Target, a bacterial HotDog ACOT-type domain-containing protein: MAELMLPAQANPAGFVHGGELMKMMDNAAGVAAARHSHTNVVTVLVNDIHFMHPVMVGSLVLINAHITYVRRSSMEVRVEVETEHISEEKRVKALTAYYTMVAVDEQGRPVEVPPLTVYTEEEIRLFKEGQERYEARKRQQK

Starting minibinder, 63 residues: MNAYVRSLLKEVQRLQKELGFSEAERAKVRRDAENYPPEMAAQMLEFLLYKLEKQKAFREANQ

The two are predicted to dock like this:
């Protein structure tokens, strides 16, 4: 399982505007997906968004993104956002979402991705949940 | 809470319903809204609009 956190000095992660938070989450999901597929990736869908705590301008933001499910060219990435008010040194969960990413070649065509190996009970659970989301989405396609 | 924030939360509720959020999830927002800073309402709205945009694009690409 790969974990990605955006460093504060390489990113304005410590100073969050609404649109900037969206960009950071999308970037984190893209990096996690690209590291798995070794290709360019695109964001196709955002699912299961849960808002738990506000992220304030000027607060520290920590973003964890990791692959939870793969099928063919499709990858699901769980993105977890934590926020920490500098003066309080307490980290709280702010937001979680699942990103559907697709691996693409230089012509934008889908490319099959390597399999995902899962070990822990949590990883297995998240993989099964990702499969259920994938299959539910396929039932809605025509 | 000022009128601007109240209108943002109204849009959040509308988008949550359109996107199929459960009644429990929508009710939680209504209960918590009295304590939301304006930034949270705006952040929620931005995420919901982004999700809707991606969902519409996905649906159109697969018709």
């Amino acid at each position: 399982m790969a974990e990605l956190m955006l460093p504060a000095q390489a990113n304005p992660a410590g100073f969050v505007h609404g649109g900037e938070l969206m960009k950071m989450m999308d970037n984190a999901a893209g990096v996690a997906a690209a590291r798995h597929s070794h290709t360019n990736v695109v964001t196709v869908l955002v699912n299961d968004i849960h808002f738990m705590h506000p992220v304030m301008v000027g607060s520290l933001v920590l973003i964890n993104a990791h692959i939870t499910y793969v099928r063919r060219s499709s990858m699901e990435v769980r993105v977890e956002v934590e926020t920490e008010h500098i003066s309080e040194e307490k980290r709280v969960k702010a937001l979680t979402a699942y990103y559907t990413m697709v691996a693409v070649d230089e012509q934008g065509r889908p490319v099959e991705v390597p399999p995902l190996t899962v070990y822990t009970e949590e990883e297995i659970r998240l993989f099964k949940e990702g499969q259920e989301r994938y299959e539910a989405r396929k039932r809605q396609q025509k | 809470m000022n009128a601007y924030v109240r209108s943002l939360l109204k849009e959040v509720q509308r988008l949550q319903k359109e996107l199929g959020f459960s009644e429990a999830e929508r009710a939680k927002v209504r209960r918590d809204a009295e304590n939301y800073p304006p930034e949270m309402a705006a952040q929620m709205l931005e995420f919901l609009l982004y999700k809707l945009e991606k969902q519409k694009a996905f649906r159109e690409a697969n018709q």

The site spans a target helix (G18, G19, L21, M22, M25, D26), strand residues including V42 to V46 and L95, and loops carrying F15 to H17, I49 and F51 to V55. The binder meets it mainly with its third helix. All structures and outcomes here are computed rather than measured, so every effect on binding is a prediction. Each mutant is made from, and compared with, the best design so far, called the reference.

## Mutant 1: F58->K

Where does F58->K stand relative to the reference, our starting design?

Prediction: Behind it. F58, late in the binder's third helix, rests against target V44, L45 and Q141. Lysine puts a charge beside two hydrophobic residues, a plausible mismatch, although the mutant has no reliable pose to confirm this.

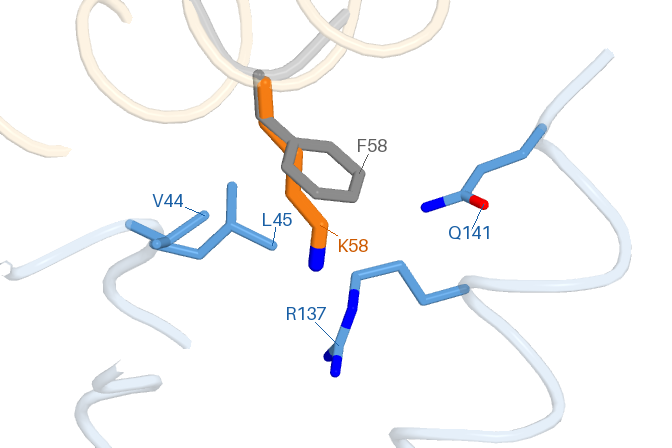
F58->K laid onto the reference pose, with the old side chain gray, the new one orange, and target V44, L45, R137 and Q141 blue. Dashes in these pictures mark polar contacts in a single prediction; some don't hold up in repeat predictions, and the text doesn't count them.

## Mutant 2: F58->Q

How does F58->Q affect this binder?

Prediction: It probably underperforms the reference. Glutamine is uncharged, yet its placement is also uncertain. With both polar replacements losing, the likely common cause is removal of the ring from target V44 and L45.

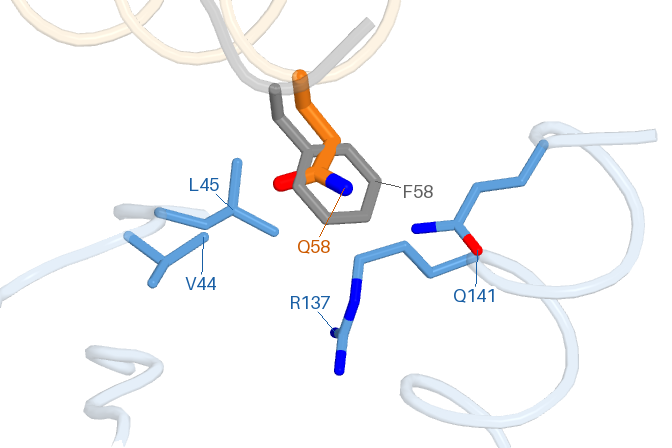
F58->Q beside target V44, L45, R137 and Q141.

## Mutant 3: Y50->A

Is the effect of Y50->A on affinity enhancing, neutral or detrimental?

Prediction: Enhancing. Binder Y50, midway along helix 3, touches target M22 and V46 and hydrogen-bonds to D26. Alanine keeps only M22, and the pose shifts. Binder K54 now forms a salt bridge with target D26, binder Q43 and F47 reach target L21 and G18 respectively, and binder F58 leaves target V44. The bulky tyrosine may have kept the helix from seating well, despite its own contacts. This mutant becomes the reference.

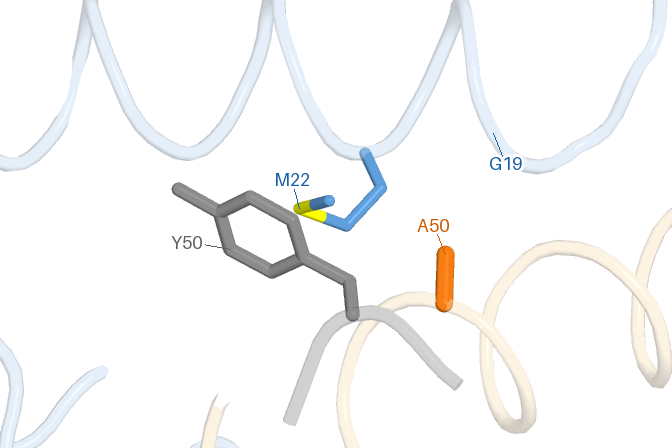
Y50->A near target G19 and M22, with the old binder laid onto the new pose.

## Mutant 4: M40->W and Q43->W

Would M40->W with Q43->W be expected to raise or lower binding?

Prediction: Lower it, most likely. Early in helix 3, binder M40 lies along target F51 to P54. Binder Q43 hydrogen-bonds to the target backbone at V16 and V55 and touches L21, P54 and V55. The tryptophans cannot be placed reliably. Crowding or lost hydrogen bonds could be responsible, and we cannot single out either change.

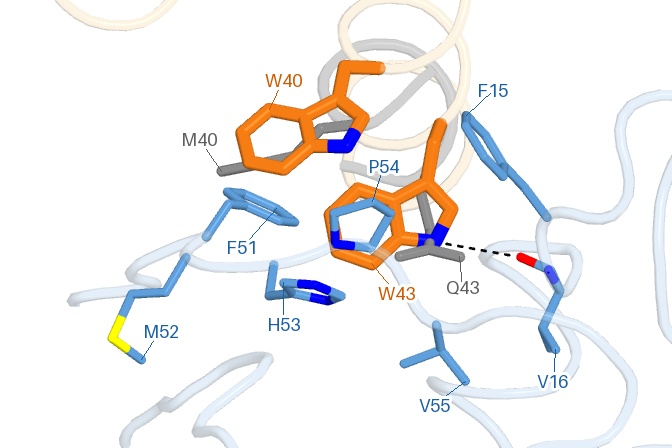
M40->W and Q43->W among target F15, V16 and F51 to V55.

## Mutant 5: K28->I

Where does K28->I leave the binder relative to the reference?

Prediction: Behind it. Binder K28 sits in helix 2 and makes no lasting contact with the target, and the mutant's pose is uncertain. The contacts do not explain this loss.

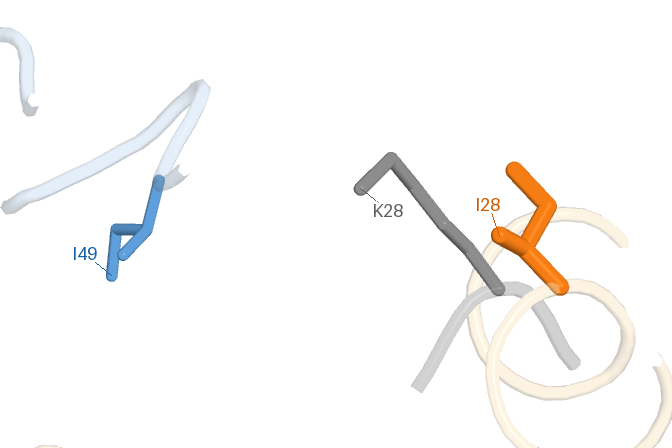
K28->I laid onto the reference pose, with target I49.

## Mutant 6: E46->V and K54->R

How does the binder fare with E46->V and K54->R together?

Prediction: It probably underperforms the reference by a wide margin. In helix 3, binder E46 sits against target G18 and hydrogen-bonds to its backbone, while binder K54 pairs with target D26. A valine side chain cannot make that hydrogen bond, and arginine keeps the positive charge but alters its reach and shape. No dependable pose emerges, and either change could be costly.

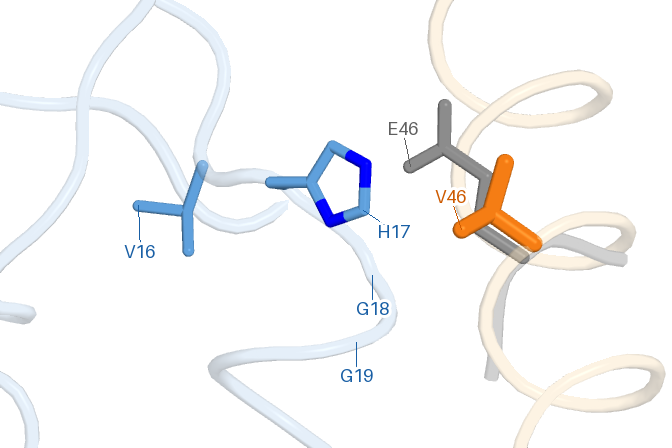
E46->V beside target V16, H17, G18 and G19.

## Mutant 7: R30->F and F47->L

Should we class R30->F with F47->L as enhancing, neutral or detrimental?

Prediction: Detrimental. Binder R30, in helix 2, has no stable target partner. Binder F47, in helix 3, fills a hydrophobic pocket formed by target G18, L21, M22, M25, I49, F51 and L95. The smaller leucine may underfill it, but the pose is unresolved and R30->F could contribute too.

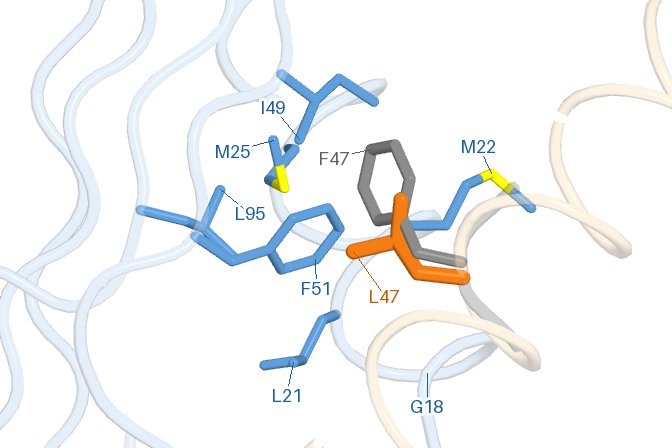
F47->L among target G18, L21, M22, M25, I49, F51 and L95.

## Mutant 8: F47->M

Would F47->M on its own raise or lower binding?

Prediction: Lower it sharply, most likely. Methionine is hydrophobic, but it offers the target pocket a flexible chain in place of a broad, rigid ring, and the mutant finds no convincing pose. Shape appears to matter here along with hydrophobicity.

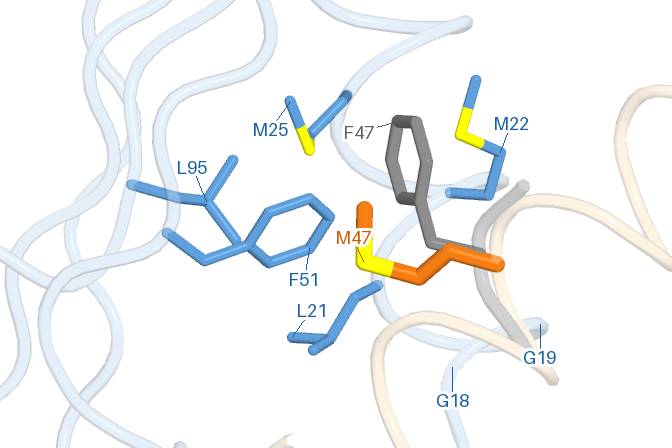
F47->M among target L21, M22, M25, F51 and L95.

## Mutant 9: Q43->G

Where would you place Q43->G relative to the reference?

Prediction: Far behind. Glycine removes the side chain that hydrogen-bonds to the target backbone at V16 and V55, along with its packing against L21, P54 and V55. Glycine also tends to destabilize helices. Both effects may contribute, though there is no trustworthy pose to inspect.

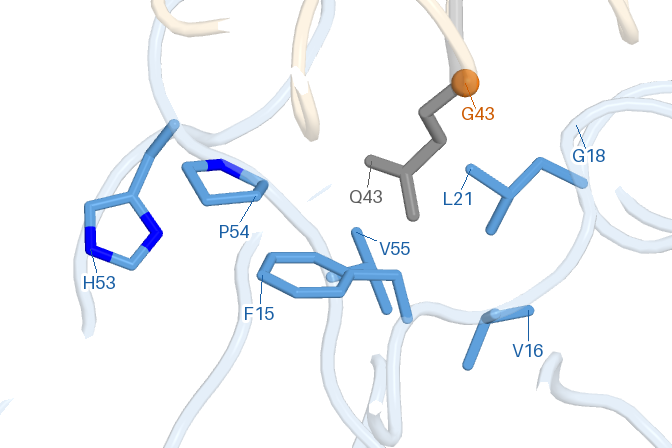
Q43->G laid onto the reference pose, near target V16, L21, P54 and V55.

## Mutant 10: E46->K

How does E46->K compare with the reference?

Prediction: It probably performs far worse. Binder E46 accepts a hydrogen bond from the backbone of target G18, near the start of a helix, where exposed amide groups generally favor negative charge. Lysine reverses the charge and cannot accept that bond, which may be why the mutant has no well-defined pose.

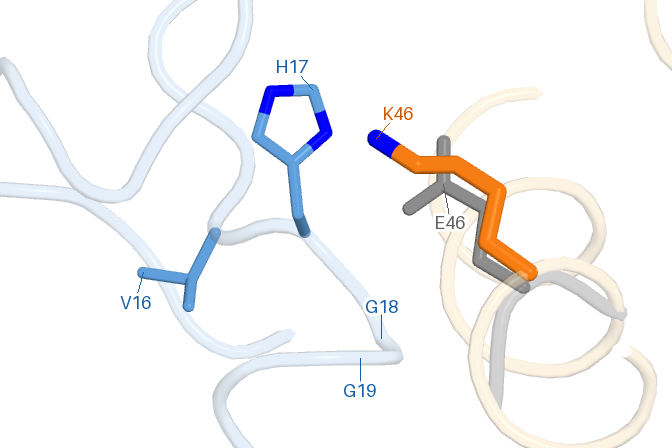
E46->K laid onto the reference pose, beside target V16 to G19.

## Mutant 11: M40->L and E46->L

Is M40->L with E46->L enhancing, neutral or detrimental for affinity?

Prediction: Strongly detrimental. Branched leucine may follow target F51 to P54 less well than methionine, and leucine at binder position 46 has no side-chain acceptor for target G18. Neither is placed with confidence. We cannot divide the blame, but every mutant lacking E46 has so far fallen well behind.

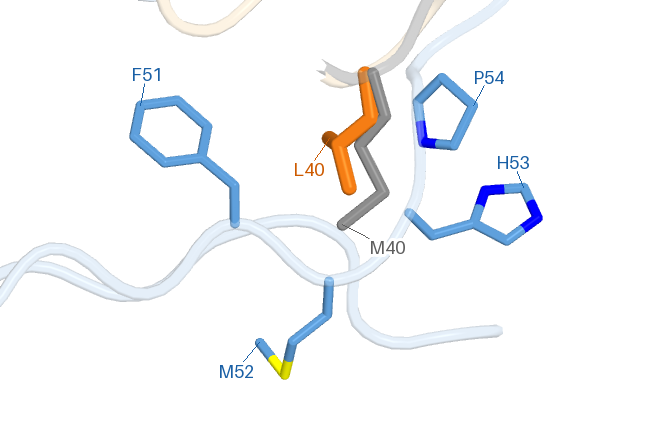
M40->L beside target F51, M52, H53 and P54.

## Mutant 12: F47->M and L48->F

Would you expect F47->M with L48->F to raise or lower binding?

Prediction: Neither; binding likely stays about the same. Binder M47 keeps the pocket contacts except target I49. Next door, binder L48 only grazes I49, whereas F48 settles against it. Binder Y4 also gains contact with target P12, and binder E46 touches and hydrogen-bonds to target N11.

Since F47->M alone falls far behind, L48->F appears to compensate, perhaps by covering target I49. Neither change is carried forward.

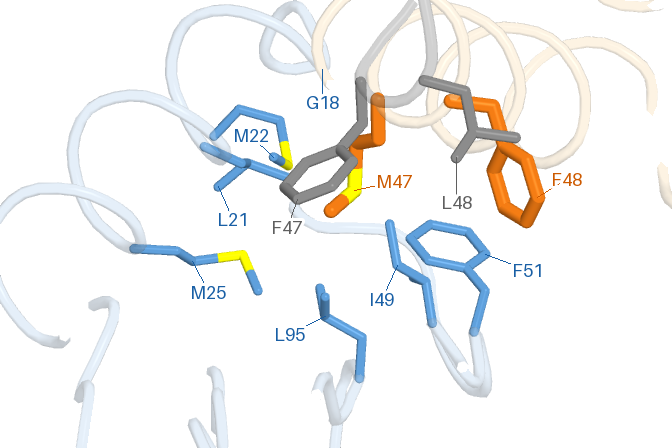
F47->M and L48->F among target L21, M22, M25, I49, F51 and L95.

## Mutant 13: F21->Y and K51->M

Where does F21->Y with K51->M stand against the reference?

Prediction: Far ahead. In helix 3, binder K51 lies against target M22 and V46. Methionine keeps both and adds I49, offering this hydrophobic patch a long side chain without a charge. Binder E39 gains a hydrogen bond to target N11, and binder K54 gains packing with target D26 and T43.

Binder position 21, in a loop, has no persistent target contact before or after. The contacts therefore point toward K51->M, but no mutant separates the two changes. Both join Y50->A in the new reference.

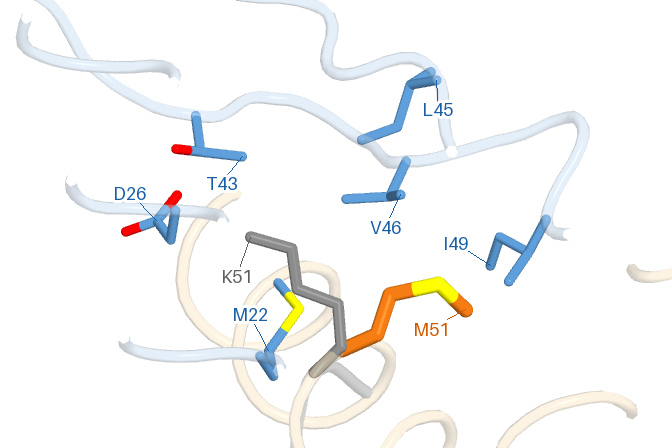
K51->M near target M22, D26, T43, V46 and I49.

## Mutant 14: E46->Y and L48->F

What do E46->Y and L48->F together do to this binder?

Prediction: They probably leave it far below the reference. Binder Y46 still touches target H17 and G18 but lacks glutamate's hydrogen bonds to both. Binder F48 again meets target I49. Binder Y21 and Y36 gain contacts with target V46 and F51, while binder E39, Q43 and F47 lose theirs with target N11, P54 and L21, respectively. The missing hydrogen bonds would fit the other E46 results, although L48->F may share the cost.

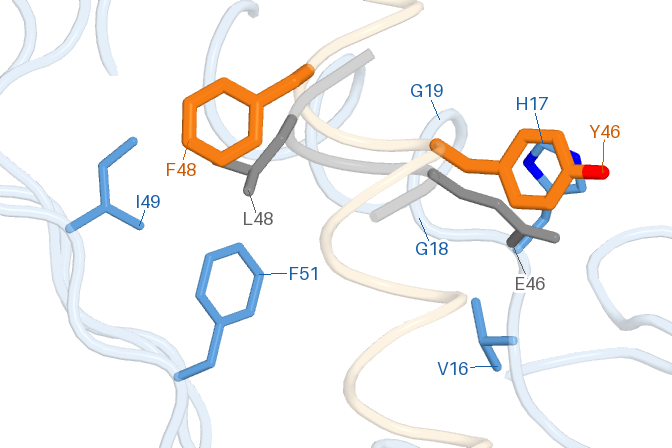
E46->Y and L48->F with target H17, G18, I49 and F51.

## Mutant 15: F47->L

Taken alone, is F47->L enhancing, neutral or detrimental?

Prediction: Strongly detrimental. Of the whole pocket that phenylalanine reaches, leucine retains only target G18. Binder E46 also loses target H17, and binder Q43 loses target P54. New contacts from binder Y36 and Q43 to target F51, and from binder L48 to target I49, apparently cannot make up for an underfilled pocket.

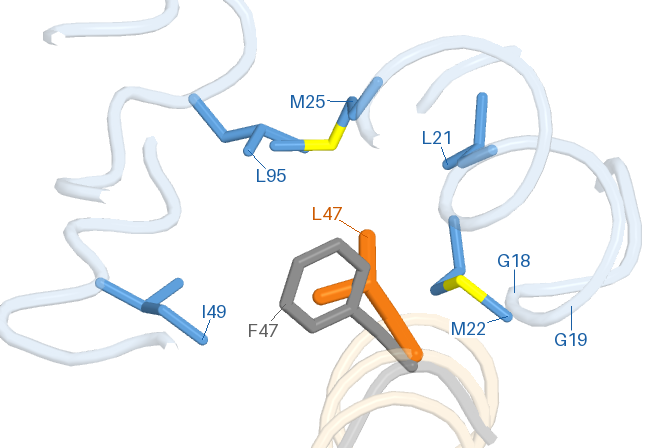
F47->L with target G18, L21, M22, M25, I49 and L95.

## Mutant 16: M40->F

Is M40->F expected to raise or lower binding?

Prediction: Raise it, most likely. Phenylalanine touches the same target stretch as methionine, F51 to P54. Binder L48 gains contact with target F51, while binder Q43 loses target P54. A flat ring of moderate size may fit this loop more snugly. Tryptophan and leucine appear here only alongside other changes, so their own effects remain unknown. M40->F is kept.

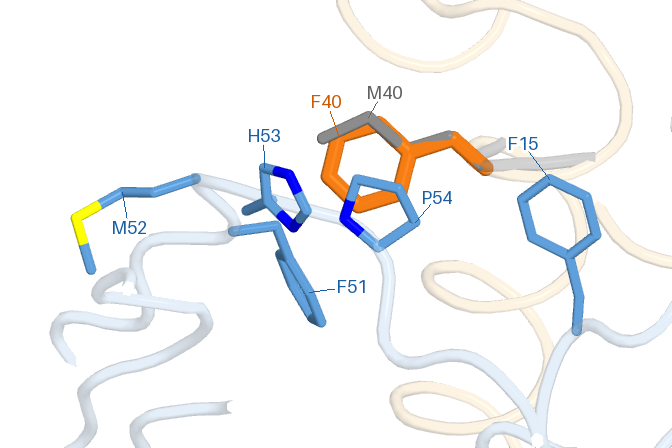
M40->F beside target F15 and F51 to P54.

## What this target wants

The best design of the series carries F21->Y, M40->F, Y50->A and K51->M, and its predicted binding is far better than that of the start.

Final sequence: MNAYVRSLLKEVQRLQKELGYSEAERAKVRRDAENYPPEFAAQMLEFLLAMLEKQKAFREANQ

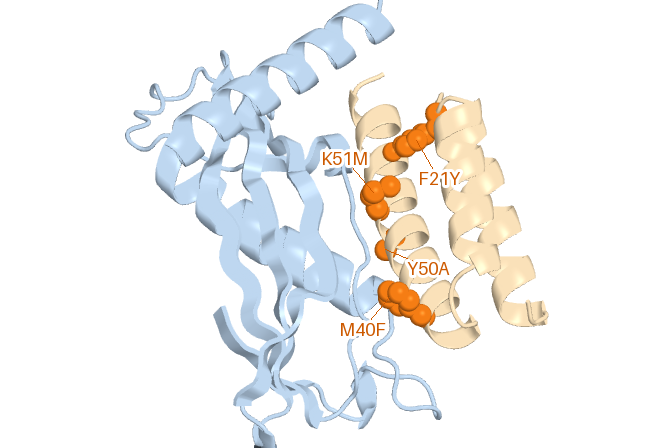
The final complex, with the target pale blue, the binder pale orange and the side chains that differ from the start as orange spheres.

The predictions favor a binder helix with a hydrophobic face held in place by polar contacts. They favor phenylalanine at binder position 47 for the pocket around target L21, M22, M25 and F51, at 40 along target F51 to P54, and at 58 against the target strand. Position 50 does better with alanine than tyrosine. Methionine at 51 appears to suit target M22, V46 and I49, though it is tested only with F21->Y.

For the polar contacts, the predictions favor keeping binder Q43 for the target backbone at V16 and V55, and binder E46 for target H17 and G18. Binder K54 supplies a salt bridge to target D26, although its contribution is never isolated.

They argue against lysine or glutamine at binder position 58, glycine at 43 and every tested replacement of E46. They also disfavor giving up the ring at 47, a loss offset only when methionine there is paired with phenylalanine at 48.